Substitutions in a nanobody designed against ribosomal protein bS20

The starting design was a nanobody (VHH) that lay along a helical, positively charged surface of its target, the small ribosomal subunit protein bS20 from Moorella thermoacetica. All structures and outcomes described here were computed, not measured, and real binding may differ.

Target sequence: MLLLPGSHVKIVREVNKVPNIKSAMKRVELTRIRTLRNKAIKSSVKTAIKKFRTALEQGDNHNAAVNLRQAIRAIDKAVTKGVLHPNTAARKKSSLQRYFNKTTA

Starting nanobody sequence: QVQLVESGGGLVQAGGSLRLSCTASGRTSSILWMAWFRQAPGKEREFLATVDWGSGDTYYMDSVKGRFTISRDKGKNTVYLQMDSLKPEDTAVYYCTAEARGYGDDPYWGQGTQVTVSS

Predicted structure:
């Protein structure tokens, strides 16, 4: 269940009072917003990869090369923003480059 | 503290366009990113798009990709949402939000602006 920004989800503890309930609710809200933003960043990476693969599979090697560079840039930006681990990004970039080289050789 | 004020909402016919603005005031030098959400009656608030304040990088949810464009003007402390090819389903209150580094009540929210798309 996704919590909405500004959600008034009641956090209830029976006999124990949770200090700073306002602060805890704001931290949950911020985490949810960051999760949604991260999802959009990941989606942009997937879209860039798809554009590359589509151009390559259509035999449009010029646009495939352009789209490969854009996909690599999108992957690198995702690492900078903390959305992809550097090791995952390295594997993705290597895979895309090898696919391009194999298909255009 | 950062205060956010949305504007630019209104009534528009399906297929039309509208540009929303959200102007930030207060401690605006600490803004990290801004985003747009919307909430239709009886529905949960929906994230639409975000812009990183420093880099200007933009990101979209699939539901609005290709129809909506987020942008920012750092000099005016303003984020925009250009909405094209509007559909009755886009009828909602549109909210801007921001994360800012520092003390305070992150995230910050505007009061919202109503967008109504008639068929």
């Amino acid at each position: 269940m996704l919590l909405l920004p500004g959600s008034h989800v009641k956090i209830v503890r029976e006999v124990n009072k949770v200090p700073n309930i306002k602060s805890a609710m704001k931290r949950v809200e911020l985490t949810r917003i960051r999760t949604l933003r991260n999802k959009a960043i990941k989606s942009s990476v997937k879209t860039a990869i798809k554009k590359f693969r589509t151009a390559l599979e259509q035999g449009d090697n010029h646009n495939a090369a352009v789209n490969l560079r854009q996909a690599i840039r999108a992957i690198d930006k995702a690492v900078t923003k903390g959305v992809l681990h550097p090791n995952t990004a390295a594997r993705k970039k290597s895979s895309l480059q090898r696919y391009f080289n194999k298909t255009t050789a | 503290q950062v205060q956010l004020v949305e504007s630019g909402g209104g009534l528009v016919q399906a297929g039309g366009s509208l540009r929303l603005s959200c102007t930030a005031s207060g401690r605006t030098s600490s803004i990290l990113w801004m985003a747009w959400f919307r909430q239709a009656p009886g529905k949960e608030r929906e994230f639409l798009a975000t812009v990183d304040w420093g880099s200007g990088d933009t990101y979209y949810m699939d539901s609005v990709k290709g129809r909506f464009t987020i942008s920012r003007d750092k000099g005016k402390n303003t984020v925009y949402l250009q909405m094209d090819s509007l559909k009755p389903e886009d009828t909602a209150v549109y909210y801007c939000t921001a994360e800012a580094r520092g003390y305070g009540d992150d995230p910050y929210w505007g009061q919202g602006t109503q967008v109504t798309v008639s068929s």

Residues are numbered sequentially along each chain, not by an antibody scheme. The nanobody's Trp33 (CDR1), Thr50 (CDR2) and framework residues Phe37 and Phe47 together covered the target's Ile33, Leu36 and Arg37. In CDR2, Asp52 formed salt bridges with target Arg37 and Lys81, Asp57 did so with Lys77 and Lys81, and Tyr59 rested on Ala40, Ile41, Ser44 and Lys81. In CDR3, Glu99 paired with target Arg34, and Pro107 lay against Glu29, Leu30 and Ile33. Framework residues Asp62, Lys65 and Trp109 hydrogen-bonded to target Ser43, Thr47 and Glu29, respectively.

Each candidate was made from, and compared with, the best design so far, called the template. All substitutions were in the nanobody.

The first candidate, Y59H in CDR2, ranked lower than the starting design. Histidine still lay on target Ala40 and Ile41, but it hydrogen-bonded to Ser44 and Lys81 where tyrosine had packed against them. The polar contacts apparently did not make up for the smaller ring.

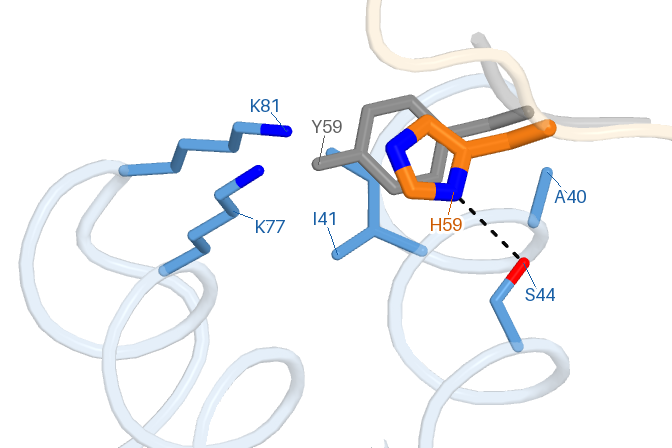
Y59H beside target Ala40, Ile41, Ser44, Lys77 and Lys81, with the old side chain in gray, the new one in orange and target residues in blue. These views use one predicted model apiece and draw its polar contacts as dashes; the description keeps to bonds found in a majority of the models.

With Y59K, predicted affinity was far lower, and the nanobody could not be placed on the target with confidence. Lysine removed the ring and would have brought a positive charge close to target Lys81, either of which could have been costly.

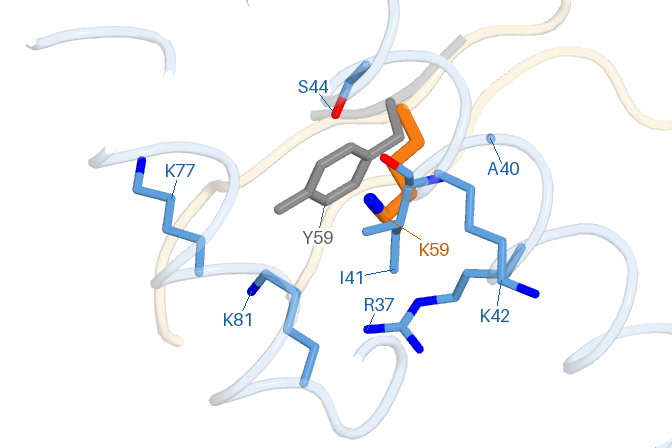
Y59K laid onto the template's pose, near target Ala40, Ile41, Ser44 and Lys81.

W33Y+Y59I+E99V came out far behind in the prediction, with no reliable pose. It changed the tryptophan on target Ile33 and Arg37, the tyrosine on Ala40 and Ile41, and the glutamate paired with Arg34, so the loss could not be assigned to any one substitution.

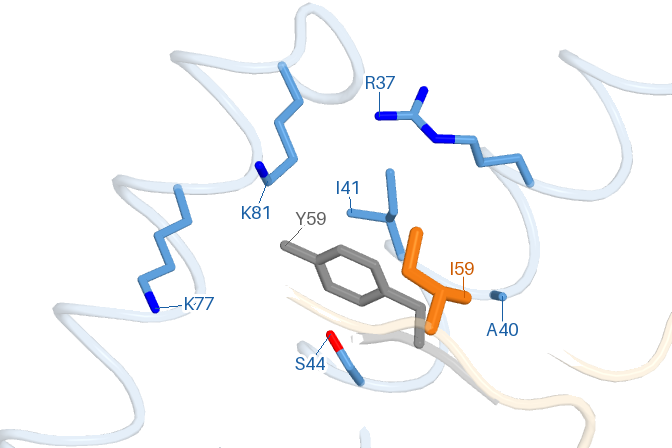
Y59I laid onto the template's pose, near target Ala40, Ile41, Ser44 and Lys81.

S55Y, in CDR2, was far inferior by the score. Serine had only grazed target Lys81, whereas tyrosine packed against both Lys77 and Lys81. However, the pose shifted, and the nanobody lost the packing of Phe37 on target Leu36, that of Asp57 on Lys81, and the hydrogen bond from Asp62 to Ser43. The bulky ring seemed to gain its contacts at the expense of the wider fit.

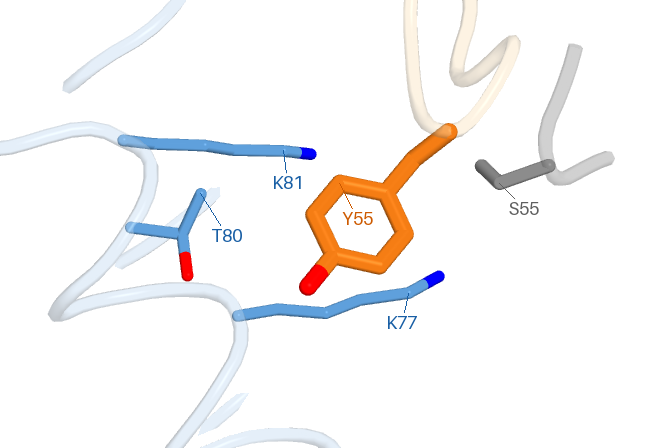
S55Y with target Lys77, Thr80 and Lys81.

M34I+G54S+G104I, with a substitution in each CDR, ranked lower. None of the original residues had touched the target consistently, and of their replacements only Ile104 did, settling on Leu30. The nanobody's Glu99 lost its own contact with that leucine, while Met61 and Asp62 parted from target Lys39 and Ser43. Replacing glycines can restrict a loop, but the individual effects were not separated.

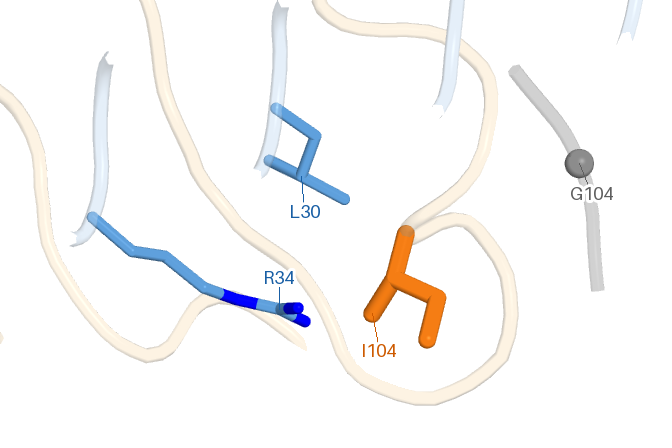
G104I near target Leu30 and Arg34, with the old nanobody laid onto the new pose.

Predicted affinity fell sharply for D52N+Y59W+P107T, and its position on the target was uncertain. The candidate neutralized the aspartate that had paired with target Arg37 and Lys81, enlarged the ring over Ala40 and Ile41, and removed the proline beside Leu30. Any of these might have been responsible.

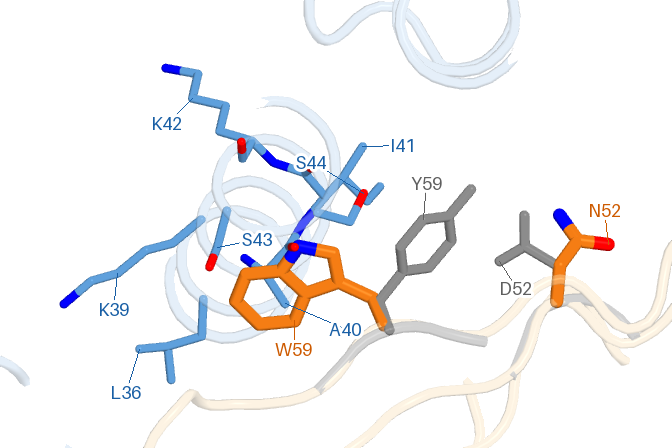
Y59W and D52N laid onto the template's pose, near target Ala40, Ile41 and Ser44.

P107K alone, in CDR3, ranked far lower and also gave no dependable pose. Proline had fitted against target Glu29, Leu30 and Ile33. A flexible, charged lysine probably suited this partly hydrophobic patch poorly, despite the nearby glutamate, and the loop may have relied on proline's rigidity.

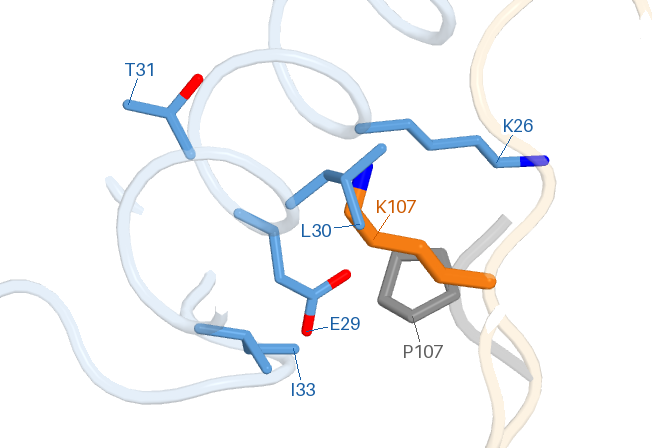
P107K laid onto the template's pose, near target Lys26, Glu29, Leu30 and Ile33.

The CDR2 combination T50I+D52P+Y59N finished far behind in the prediction, without a convincing placement. It altered the threonine against target Arg37, removed the acid paired with Arg37 and Lys81, and gave up the tyrosine ring. The new proline could also have distorted the loop, but no single cause was isolated.

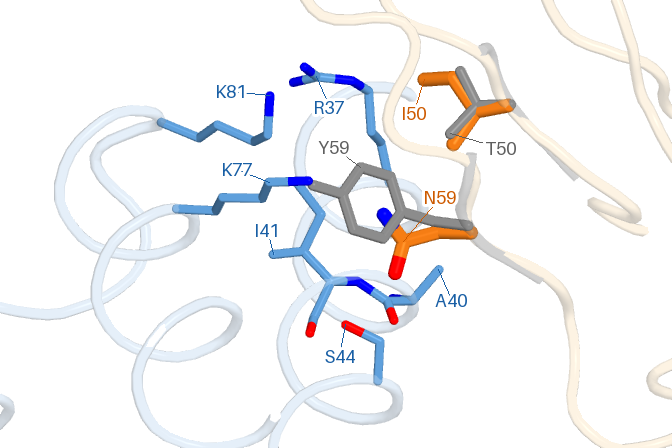
Y59N and T50I laid onto the template's pose, near target Arg37, Ala40, Ile41 and Lys81.

T97I, at the base of CDR3, ranked higher. Threonine had scarcely reached target Ile33, whereas isoleucine packed against it, a hydrophobic pairing that plausibly accounted for the gain. This candidate became the template.

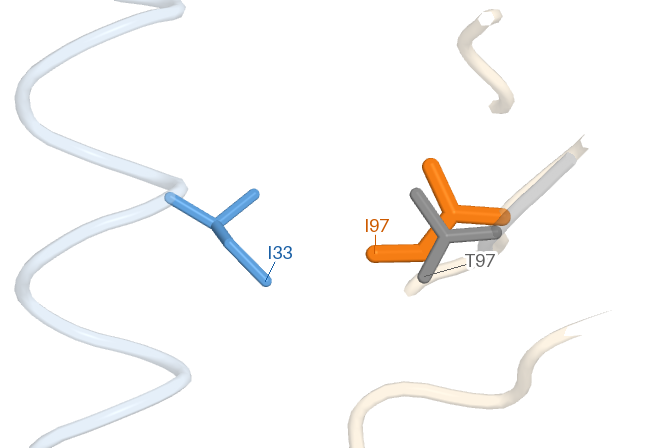
T97I with target Ile33.

On that template, Y59N gave a far lower predicted affinity. Asparagine stayed on target Ala40 and Ile41 and hydrogen-bonded to Ser44, but no longer reached Lys81. A new salt bridge between the nanobody's Glu44 and target Arg32 did not compensate. As with histidine, a polar contact appeared to be a poor exchange for tyrosine's broad surface.

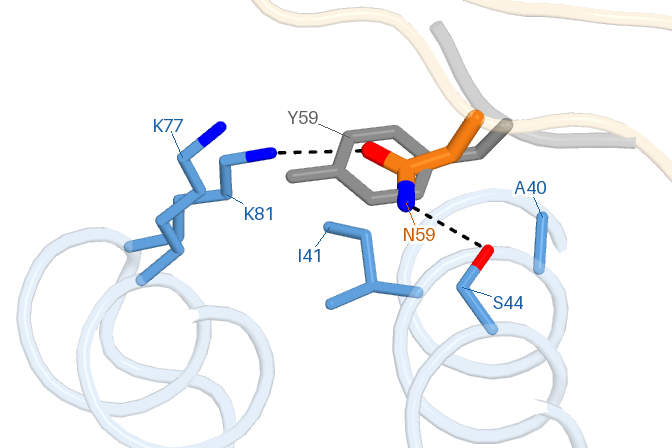
Y59N with target Ala40, Ile41, Ser44, Lys77 and Lys81.

By the score, W33Q+D57E+D105W was far inferior, and no pose could be trusted. It removed the aromatic cover from target Ile33 and Arg37, lengthened the acid between Lys77 and Lys81, and put a large ring where CDR3 had met Lys26. Their separate contributions remained unknown.

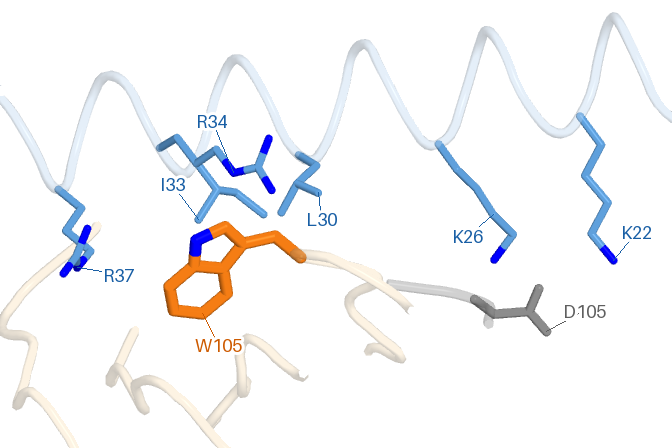
D105W laid onto the template's pose, near target Lys26, Leu30 and Arg34.

E99D, in CDR3, came out far behind in the prediction. Aspartate kept the salt bridge to target Arg34 but lost the packing on Leu30. The nanobody's Phe37, Lys65 and Pro107 also lost contact with target Leu36, Thr47 and Ile33, respectively. Charge alone was evidently not enough, and glutamate's extra methylene seemed to matter.

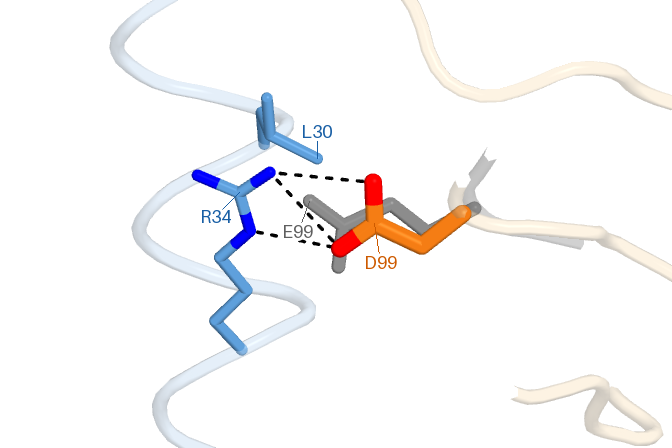
E99D with target Leu30 and Arg34.

For D106Q, also in CDR3, predicted affinity was higher. Both the aspartate and the glutamine made only glancing contact with target Lys26, so the contacts did not explain the improvement. The substitution was carried forward, giving a template with T97I+D106Q.

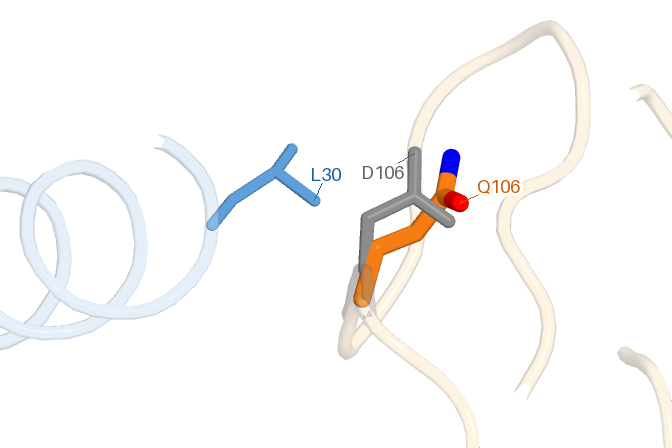
D106Q with target Leu30.

The neighboring substitution D105N left the ranking essentially unchanged. The side chain went from brushing target Lys26 to brushing Leu30 and Arg34, while the nanobody's Pro107 lost its packing on target Glu29 and Ile33. The negative charge at position 105 appeared dispensable, and the template stayed as it was.

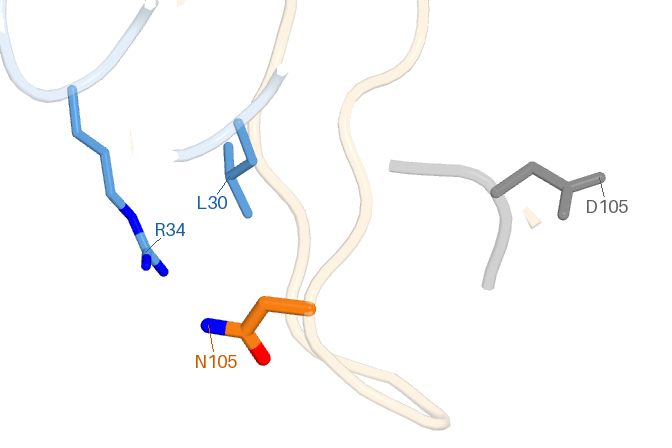
D105N near target Leu30 and Arg34, with the old nanobody laid onto the new pose.

S55H+I97F+Q106W was about level with the template in the prediction. His55 had no lasting target contact, Phe97 packed on target Ile33 as isoleucine had, and Trp106 lay against Ser23 and Lys26. The nanobody's Asp105 gained a salt bridge to target Arg34, and Trp109 packed on Ile33. Its Pro107 traded target Ile33 for Lys26, and Phe37 left Leu36. Gains and losses may have canceled, and the candidate was not adopted.

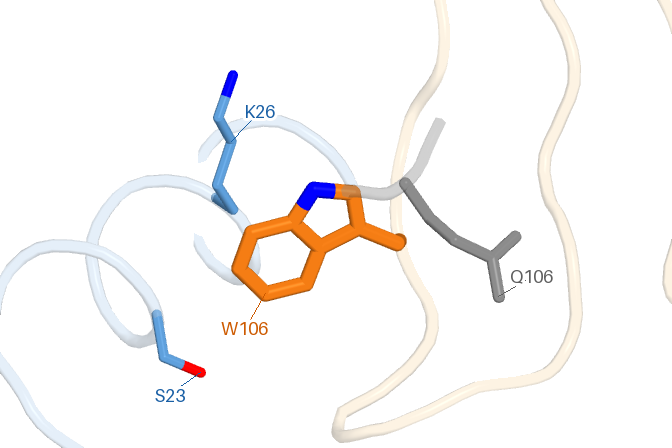
Q106W with target Ser23 and Lys26.

T58A+I97T+D105N was superior by the score and became the template. Position 58 in CDR2 had no steady contact before or after, the restored Thr97 only skimmed target Ile33, and Asn105 packed on Lys26. The contacts around the basic residues were rearranged: the nanobody's Trp33 exchanged target Ile33 for Lys81, Ser55 hydrogen-bonded to Lys81, and Glu99 gained a salt bridge to Arg37 as Asp52 lost its own. Met61 also came off target Ala40. Since D105N alone had been neutral and Ile97 had earlier helped, the gain might have come from T58A or from the combination, but neither explanation was tested separately.

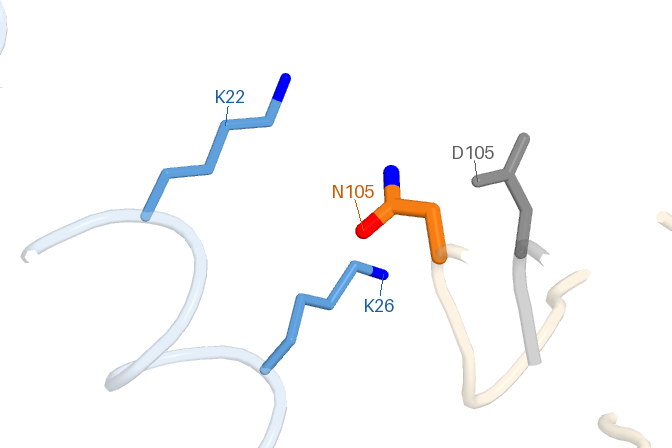
D105N with target Lys22 and Lys26.

Introduced into this template, E99D ranked lower. Glutamate had reached target Leu30, Arg34 and Arg37, whereas aspartate held only Arg34. The nanobody's Trp33 and Asp52 returned to target Ile33 and Arg37, Trp33 and Ser55 let go of Lys81, and Asp62 lost its bond to Ser43. In both backgrounds, the shorter acid seemed to lack the necessary reach.

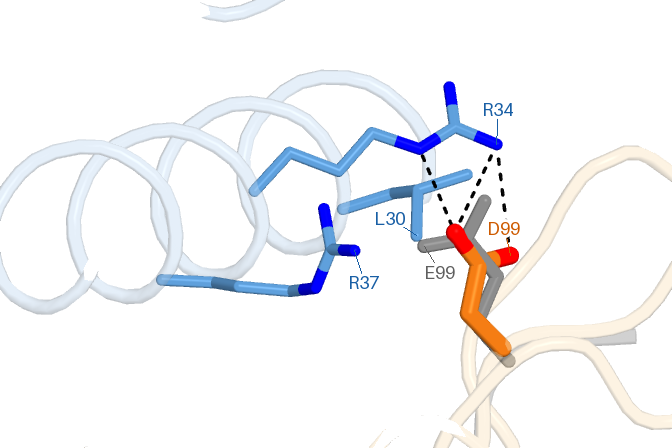
E99D with target Leu30, Arg34 and Arg37.

D57E, in CDR2, lowered the predicted affinity. Aspartate had packed against and formed salt bridges with both target Lys77 and Lys81, but glutamate engaged only Lys77. The nanobody's Trp33, Asp52, Ser55 and Glu99 also reverted to their earlier contacts. Here the shorter acid appeared to fit better between the lysines.

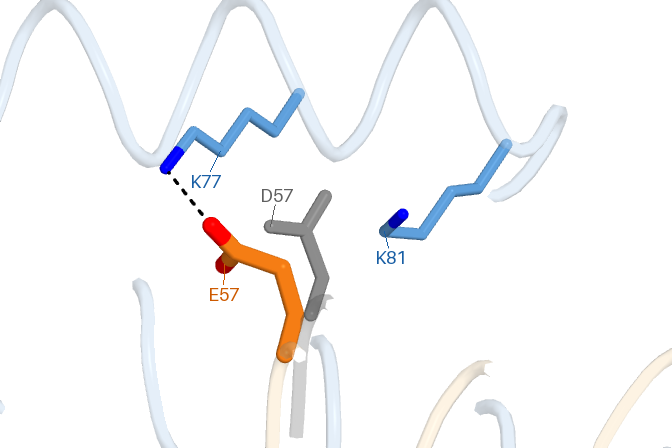
D57E with target Lys77 and Lys81.

T50S, also in CDR2, came out behind in the prediction. Serine still packed on target Arg37, and the nanobody's Phe47 gained contact with Ala40, but Trp33 and Ser55 again lost target Lys81, and Glu99 lost Arg37. Threonine's methyl group may have helped to position that arginine, although similar rearrangements had followed other substitutions.

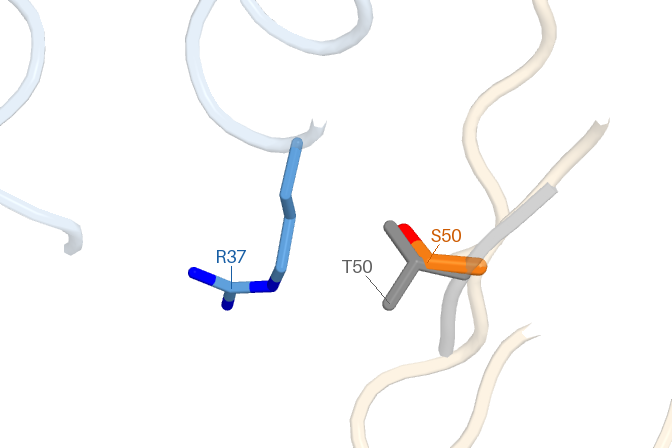
T50S with target Arg37.

The best design overall carried T58A+D105N+D106Q relative to the start, T97I having been reversed. It ranked far higher than the starting design, and its interface was predicted with confidence.

Final nanobody sequence: QVQLVESGGGLVQAGGSLRLSCTASGRTSSILWMAWFRQAPGKEREFLATVDWGSGDAYYMDSVKGRFTISRDKGKNTVYLQMDSLKPEDTAVYYCTAEARGYGNQPYWGQGTQVTVSS

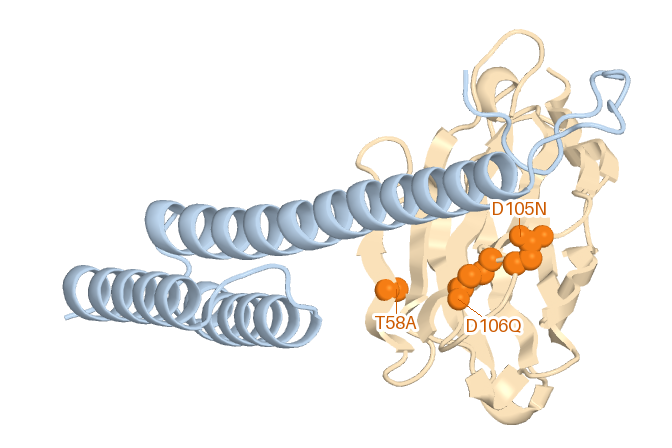
The final complex, with the target in pale blue, the nanobody in pale orange and the side chains that differ from the start as orange spheres.

Overall, the predictions favored a binder that combined acids of the right length with aromatic packing. Aspartate was preferred at nanobody position 57, between target Lys77 and Lys81, and glutamate at 99, reaching Leu30, Arg34 and Arg37. Tyrosine at 59, across target Ala40, Ile41, Ser44 and Lys81, outranked every replacement tried. Proline at 107 suited target Glu29, Leu30 and Ile33, and threonine at 50 was preferred to serine against Arg37. The nanobody's Trp33, Phe37, Phe47 and Asp52 completed the modelled core, though none was varied alone.

At the edge of the site, the predictions favored a small residue at nanobody position 55 over tyrosine, and accepted neutral amides at 105 and 106, near target Lys26 and Leu30, so a basic target did not call for an acid at every position. Isoleucine at 97 helped in one background but was not needed in the best design. The predictions argued against lysine at 59 or 107, smaller polar residues at 59, swapping the acids at 57 or 99, and added bulk that displaced existing contacts.